Designing a nanobody against an AraC effector-binding domain

A surface built from strands, loops and helices presents a mixed chemical problem. Its nonpolar side chains are favorable to bury, but its charged groups and exposed backbone give up water when covered and need new partners in return. A binder has to meet both demands with a shape that fits. Our target is an AraC effector-binding domain-containing protein from Filomicrobium, and the sequence may represent just one domain of it.

Target sequence: MSVGLVYLRPKQITCTRVSGNGTVAARTAWQRIEAWLQRNAISGLVTTRYGLEFGPAMTESYHGNSYIACVEIDGIRKLPPLDDCPFDRLPGGAFARSRFVGPCAEISAAFASIQSHLAGTNHYAADRSRPLITIFLDPPDFSAPTTVKTDLLIPVATQSRNAA

The binder is a 122-residue nanobody with three variable loops, CDR1, CDR2 and CDR3. Residues are numbered sequentially along each chain, not by an antibody scheme.

Starting nanobody: QVQLVESGGGLVQAGGSLRLSCAASGRISSSYVMGWFRQAPGKERDIVAAIILSGGSTYYADSVKGRFTISRDNAKNTVYLQMNSLKPEDTAVYYCNAGEWIPLDGDEPDSWGQGTQVTVSS

This is the structural model for those sequences.
Amino acid sequence: MSVGLVYLRPKQITCTRVSGNGTVAARTAWQRIEAWLQRNAISGLVTTRYGLEFGPAMTESYHGNSYIACVEIDGIRKLPPLDDCPFDRLPGGAFARSRFVGPCAEISAAFASIQSHLAGTNHYAADRSRPLITIFLDPPDFSAPTTVKTDLLIPVATQSRNAA
Amino acid sequence: QVQLVESGGGLVQAGGSLRLSCAASGRISSSYVMGWFRQAPGKERDIVAAIILSGGSTYYADSVKGRFTISRDNAKNTVYLQMNSLKPEDTAVYYCNAGEWIPLDGDEPDSWGQGTQVTVSS
């Protein structure tokens, strides 16, 4: 298992939130945003797709126990509204990043595996105020056992220069 | 592709101090992470410390917290590792790396520099 440290800049995005966890919430969120992209004829302008997972233990975060599908769209545009869009900027910061290649239904288990691995080393200090982020290198497909290439990002704590 | 040169290693007695330098040439993005790694003979290369160039946040391996400090000279594209209270276990070749990501374990970037040897005698 290969894990790297990455910094993700906050980015302008459009998103939709579905309460709950697991494949059902993720599938619903992606079906909603993809339908919205198609209705507005802007699917070809999407540069990056992100999945955000807010677990029940994220009480310091905005959205405990939800899945958020996000898209980064090329160019500055005024877009039609999308249901349950809680924010317009990707929450950035420092992450532990690992490549996952497999079915989308296995992404949650892959996150758990990476977190367990990091807890067994001295490289992991959790940042419980930020979501888990999936970057989809292939289009997400939560309805089929289709293999999808992803980067899985786990928030990590860092020190500011005034810390300690 | 960033070219990196490590310097500042040497022989020091336990309890001593050294300051390593990592000078970068070429393009450096504000989104880059820069870090120090070390490799003892027969062991894997491990992360020691990292700095996120946007904002200056730092990361340390537990084995060096409180003894090592990573810092950046904003004017010189140079990252430093101040190593205090050195122990024989810190003996290794020290490498720096930079990029949009750097390894935490297992995964290696496409290239490493020659490194700088640190030897801590008891």

Every structure and binding change here is a computational prediction, not an experimental observation. A script chooses the substitutions, and each design is built on and compared with the best so far, the current lead. At first this is the starting nanobody, which the model cannot place on the target with confidence.

1. The substitution I102Q, in the binder's CDR3, ranks lower than the start. It trades a branched hydrocarbon for a polar amide. Neither version has a dependable position on the target, so contacts cannot explain the decline, and I102 stays.

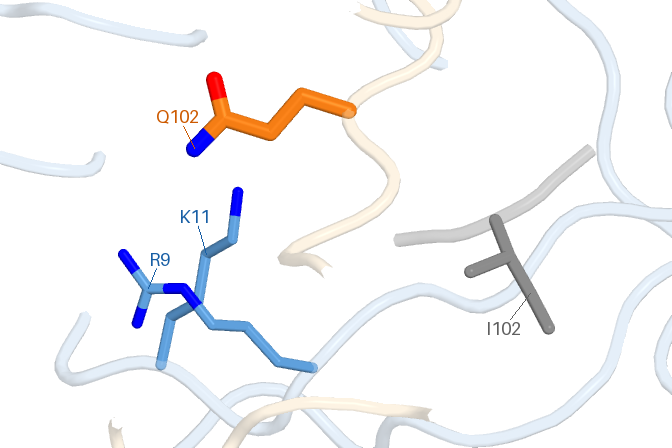
I102Q near target R9 and K11, with the old binder laid onto the new pose; in the close-ups the old side chain is gray, the new one orange and target residues blue. Only one of the repeated predictions is pictured each time, with dashes for its possible hydrogen bonds; only those that persist from model to model count as bonds in the text.

2. Y59Q, in CDR2, is predicted to be deleterious. Glutamine can form hydrogen bonds but lacks the broad aromatic face of tyrosine. With the binding mode uncertain before and after, we cannot tie the loss to any target residue. The starting nanobody remains the current lead.

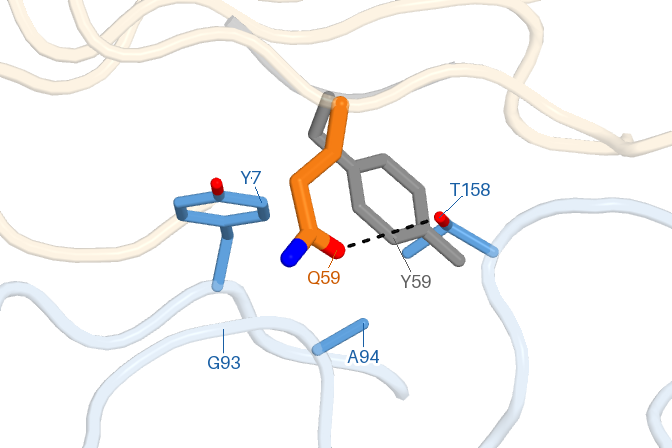
Y59Q near target Y7, A94 and T158, with the old binder laid onto the new pose.

3. Together, D105E and G106D in CDR3 give a poorer predicted binder. One lengthens an acidic side chain, and the other adds a charge where glycine allowed backbone freedom. There is still no reliable complex to interpret, and the two effects cannot be separated. Neither substitution is kept.

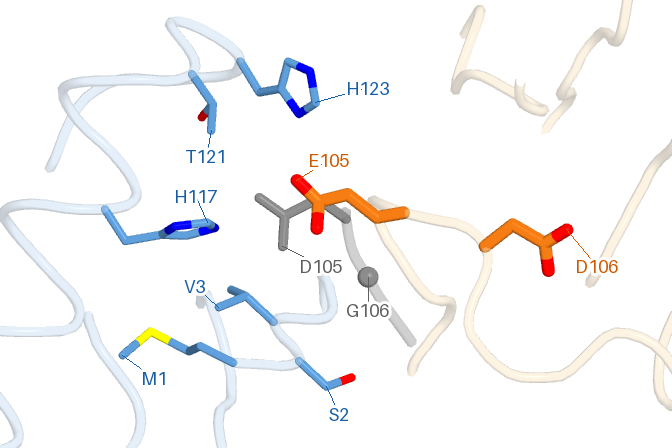
D105E and G106D with target M1, S2, V3, H117, T121 and H123.

4. S54V, in CDR2, ranks higher. The model now places the nanobody with some confidence, and the new valine rests against target Y7. Serine's small hydroxyl side chain is well suited to water, whereas valine offers a nonpolar surface that can cover an aromatic ring. That contact plausibly helps settle the binding mode. This design becomes the current lead.

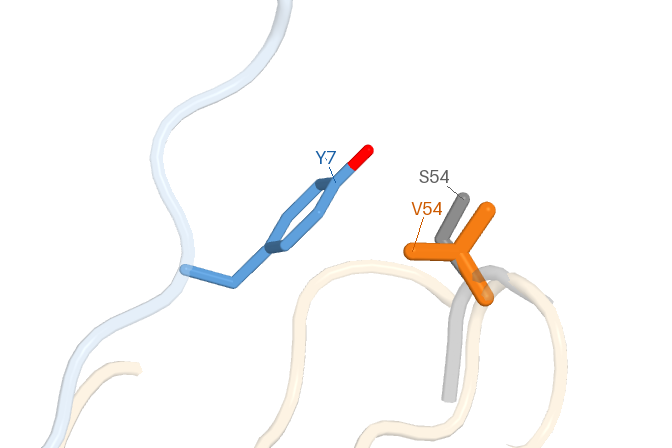
S54V beside target Y7.

5. With S31D in CDR1, the nanobody is more likely to bind, by the model. The serine merely lay against target R9, but the aspartate forms a salt bridge with it. Giving a positive guanidinium group a negative partner is the likely source of the gain. D31 joins V54 in the current lead.

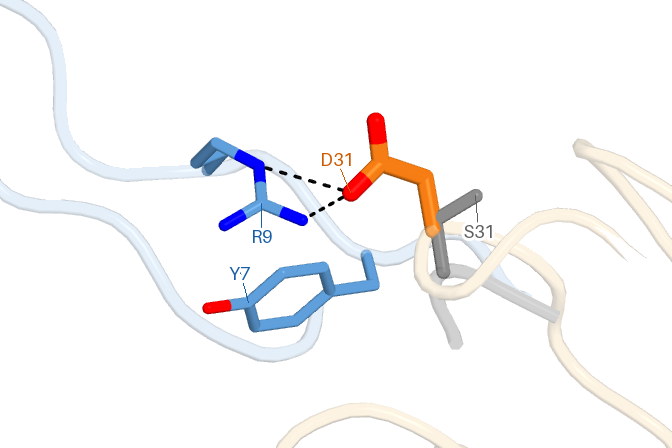
S31D with target Y7 and R9.

6. I102F, in CDR3, is inferior by the score. Isoleucine makes a backbone-to-backbone hydrogen bond with target L5 and also nestles against that residue. Phenylalanine keeps the bond but loses the packing. Elsewhere, binder Y59 and L104 come to touch target Y124, and binder W101 meets target R97, yet these additions do not compensate. A flat ring may suit this spot less well than a branched aliphatic group, and I102 is retained.

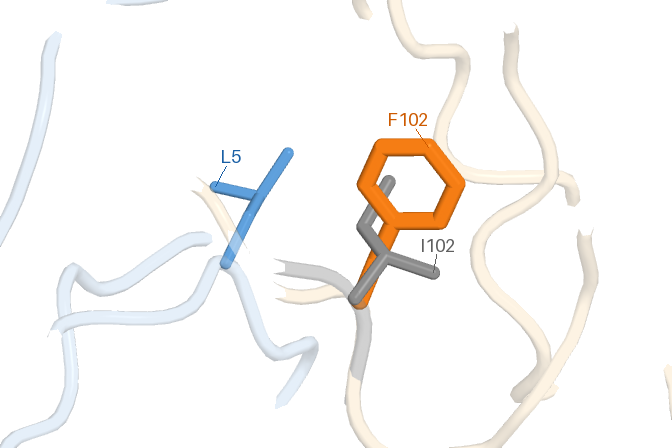
I102F beside target L5.

7. The pairing of S57G in CDR2 with G106E in CDR3 ranks lower. In the current lead, S57 only grazes target T158, Q159 and R161, while G106 brushes target M1 and S2. After the change, the model is no longer sure where the nanobody sits. Such light contacts explain little, although adding one glycine and removing another could alter the shapes of both loops. Either substitution may be responsible, and both are dropped.

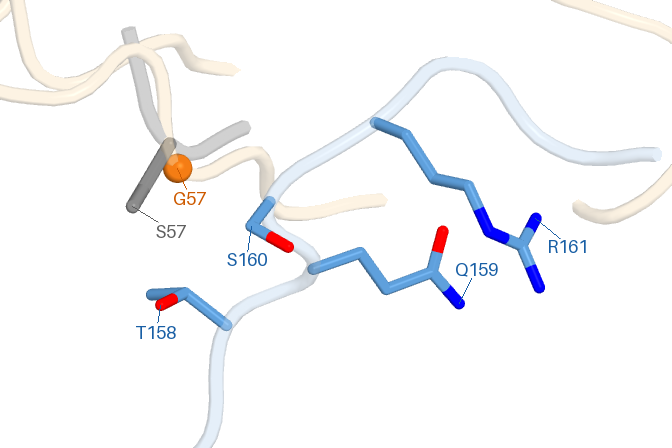
S57G with target T158, Q159, S160 and R161.

8. L104Y, in CDR3, yields a far poorer predicted binder. The leucine lies across V3, G4 and L5 on the target's N-terminal strand, and its backbone is hydrogen-bonded to that of V3. With tyrosine, no trustworthy placement remains. The longer, rigid ring and its hydroxyl probably cannot be accommodated where leucine fits, which would disturb the backbone pairing too. L104 stays.

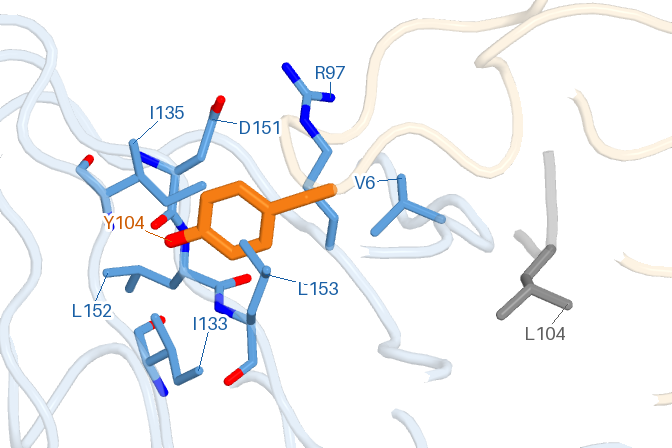
L104Y laid onto the earlier design's pose, with target V6, R97, I133, I135, D151, L152 and L153.

9. A50V, in CDR2, is predicted to be strongly deleterious. Alanine makes only glancing contact with target L5, and with valine the binding mode becomes uncertain. A light contact does not necessarily mean there is room to spare. The extra methyl groups may crowd the target or the nanobody's own neighboring side chains, so the current lead keeps its alanine.

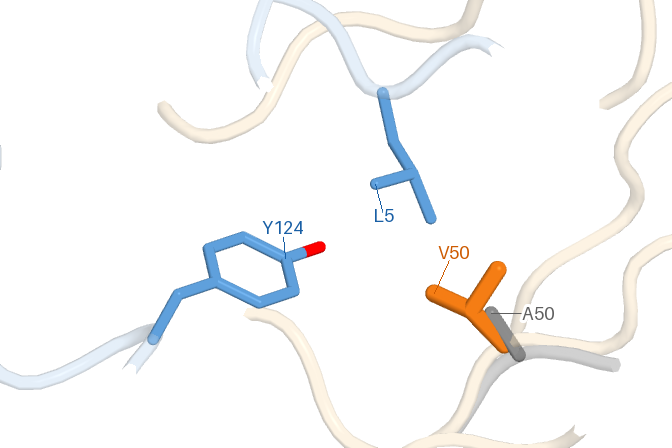
A50V with target L5 and Y124.

10. The CDR1 substitution V33M ranks far lower. Valine sits against target L5 and V6, whereas the methionine variant cannot be positioned reliably. Both residues are nonpolar, which points to shape as the issue. Methionine is longer, more flexible and unbranched, and it may fit poorly against this stretch of strand. It is not carried forward.

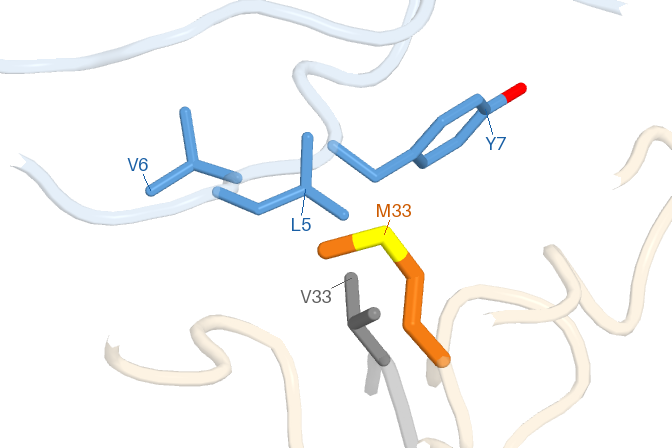
V33M with target L5, V6 and Y7.

11. S30D, also in CDR1, is predicted to be neutral. The serine hydrogen-bonds to target R9, while the aspartate finds no consistent partner on the target. Losing that bond has little apparent cost, perhaps because binder D31 already engages the arginine. Compare design 5: an acid near a positive charge seems to help only when it can actually reach it. The current lead is unchanged.

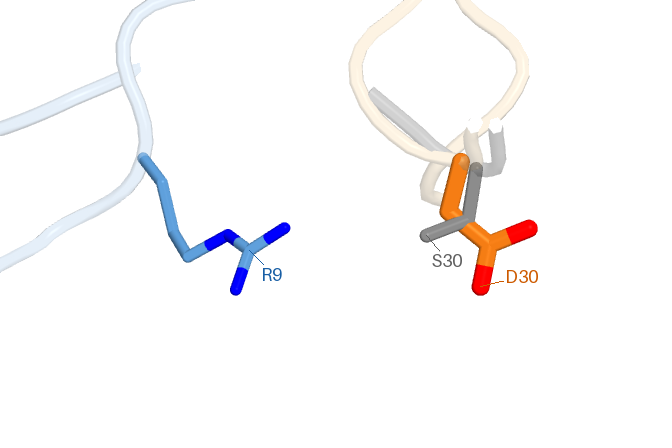
S30D near target R9.

12. Combining V33I in CDR1 with T58L in CDR2 is superior by the score. Isoleucine preserves the contacts with target L5 and V6 and, unlike methionine, keeps valine's branch close to the backbone. Leucine retains threonine's backbone hydrogen bond with target Q159 and adds packing against R161, whose side chain has a hydrocarbon stem that can suit a nonpolar neighbor. New contacts also appear between binder V54 and target R9, binder S57 and target T158, and binder Y59 and target L5. The interface seems to close up more broadly, though neither substitution can be credited alone. Both enter the current lead.

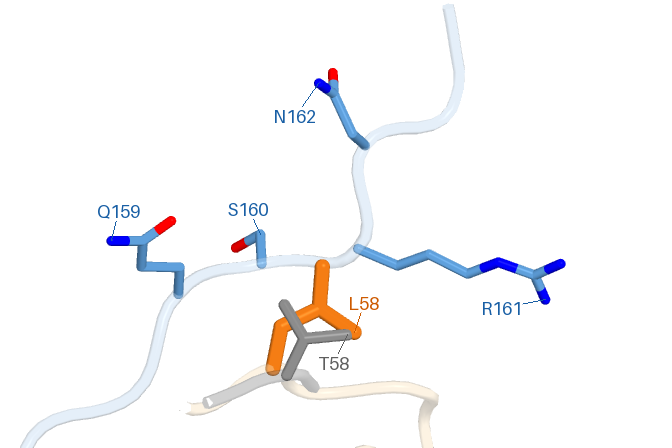
T58L with target Q159, S160, R161 and N162.

13. I102F, now on this updated background, ranks lower. As in design 6, the backbone bond to target L5 survives while the packing against it disappears. Binder Y59 gains a hydrogen bond to the backbone of target Y124 but loses touch with L5. Binder V54 also parts from target R9, and binder L104 from target A96. The ring appears to shift the fit well beyond its own position, and isoleucine is kept.

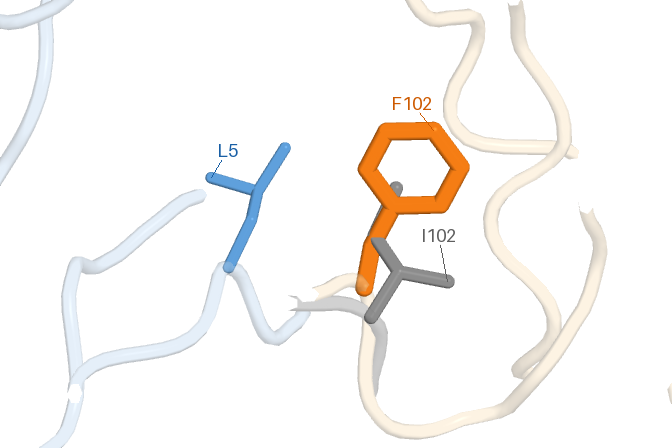
I102F beside target L5, on the background containing I33 and L58.

14. D107G, in CDR3, is predicted to be beneficial. The aspartate had no lasting contact with the target, and the glycine only skims target S2, so direct contact hardly accounts for the gain. Nearby, however, binder D105 now leans against target T121. Removing an unpartnered charge from an acidic loop, or freeing its backbone, may let the loop settle closer to the target. This design becomes the current lead.

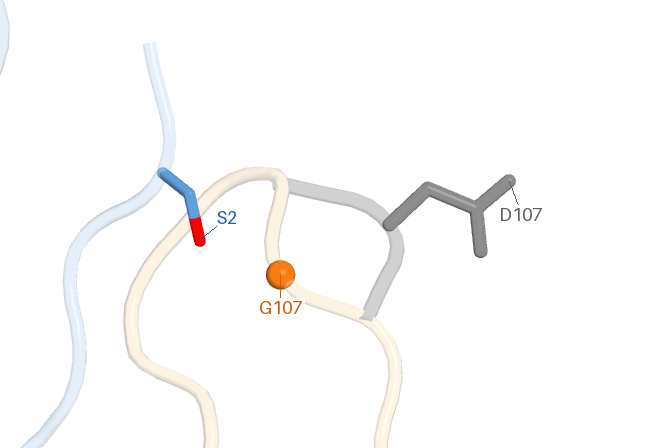
D107G near target S2.

15. A design with L58T in CDR2 and I102F in CDR3 is less likely to bind, by the model. Threonine holds the backbone bond with target Q159 but gives up leucine's contact with R161. Phenylalanine this time keeps both the backbone bond and the packing with target L5. Binder Y59 gains contact with target H123, and binder D62 touches target N122 and bonds to its backbone, while the contacts of binder V54 with target R9 and binder D105 with target T121 are lost. The decline cannot be assigned to one substitution, although every design containing F102 ranks below its parent. Neither is kept.

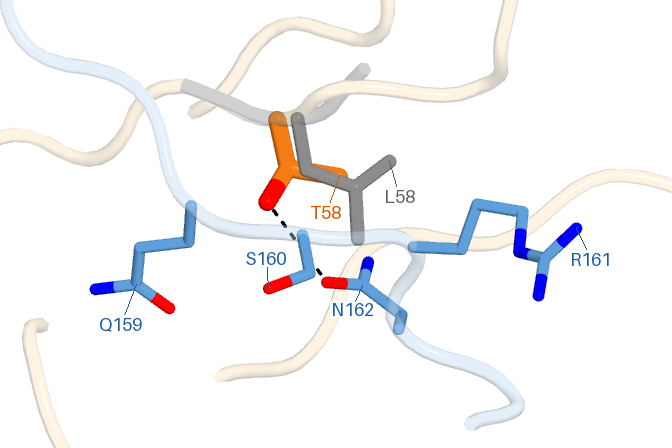
L58T with target Q159, S160, R161 and N162.

The best design overall is design 14, carrying S31D, V33I, S54V, T58L and D107G. It ranks far higher than the start, and its predicted interface is of moderate confidence.

Final nanobody: QVQLVESGGGLVQAGGSLRLSCAASGRISSDYIMGWFRQAPGKERDIVAAIILVGGSLYYADSVKGRFTISRDNAKNTVYLQMNSLKPEDTAVYYCNAGEWIPLDGGEPDSWGQGTQVTVSS

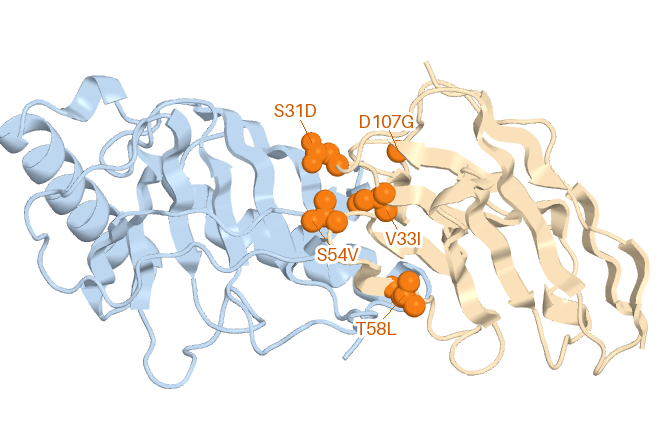
The whole final complex, with the target pale blue, the binder pale orange and side chains that differ from the start as orange spheres.

What does this target want from a binder? The predictions favor backbone pairing with its N-terminal strand, supported by well-fitted aliphatic side chains. Binder I102 bonds to the backbone of target L5 and lies against that residue, while L104 and D105 bond to the backbone of target V3. L104 also covers target V3 through L5 and A96. A compact, branched residue at binder position 33 meets target L5 and V6, binder I52 and V54 cover target Y7, and a small alanine is preferred at position 50.

Around this core, the model favors an acid at binder position 31 for target R9, and accepts leucine at 58, bonded to the backbone of target Q159 and resting against R161. Binder Y59 spans target L5 and V156 and hydrogen-bonds to the backbone of H123. Binder D105 engages target H117 and T121, with glycine preferred to aspartate at 107. From the framework, Y60 and D62 touch target Q159 and H123, respectively.

The predictions disfavor aromatic rings at binder positions 102 and 104, methionine at 33 and valine at 50. Glutamine at 59 or 102 also fares poorly, as do both paired changes that put an acid at 106, while an acid at 30 adds nothing. For this site, the model rewards side chains whose shape fits the strand and charges that reach a partner.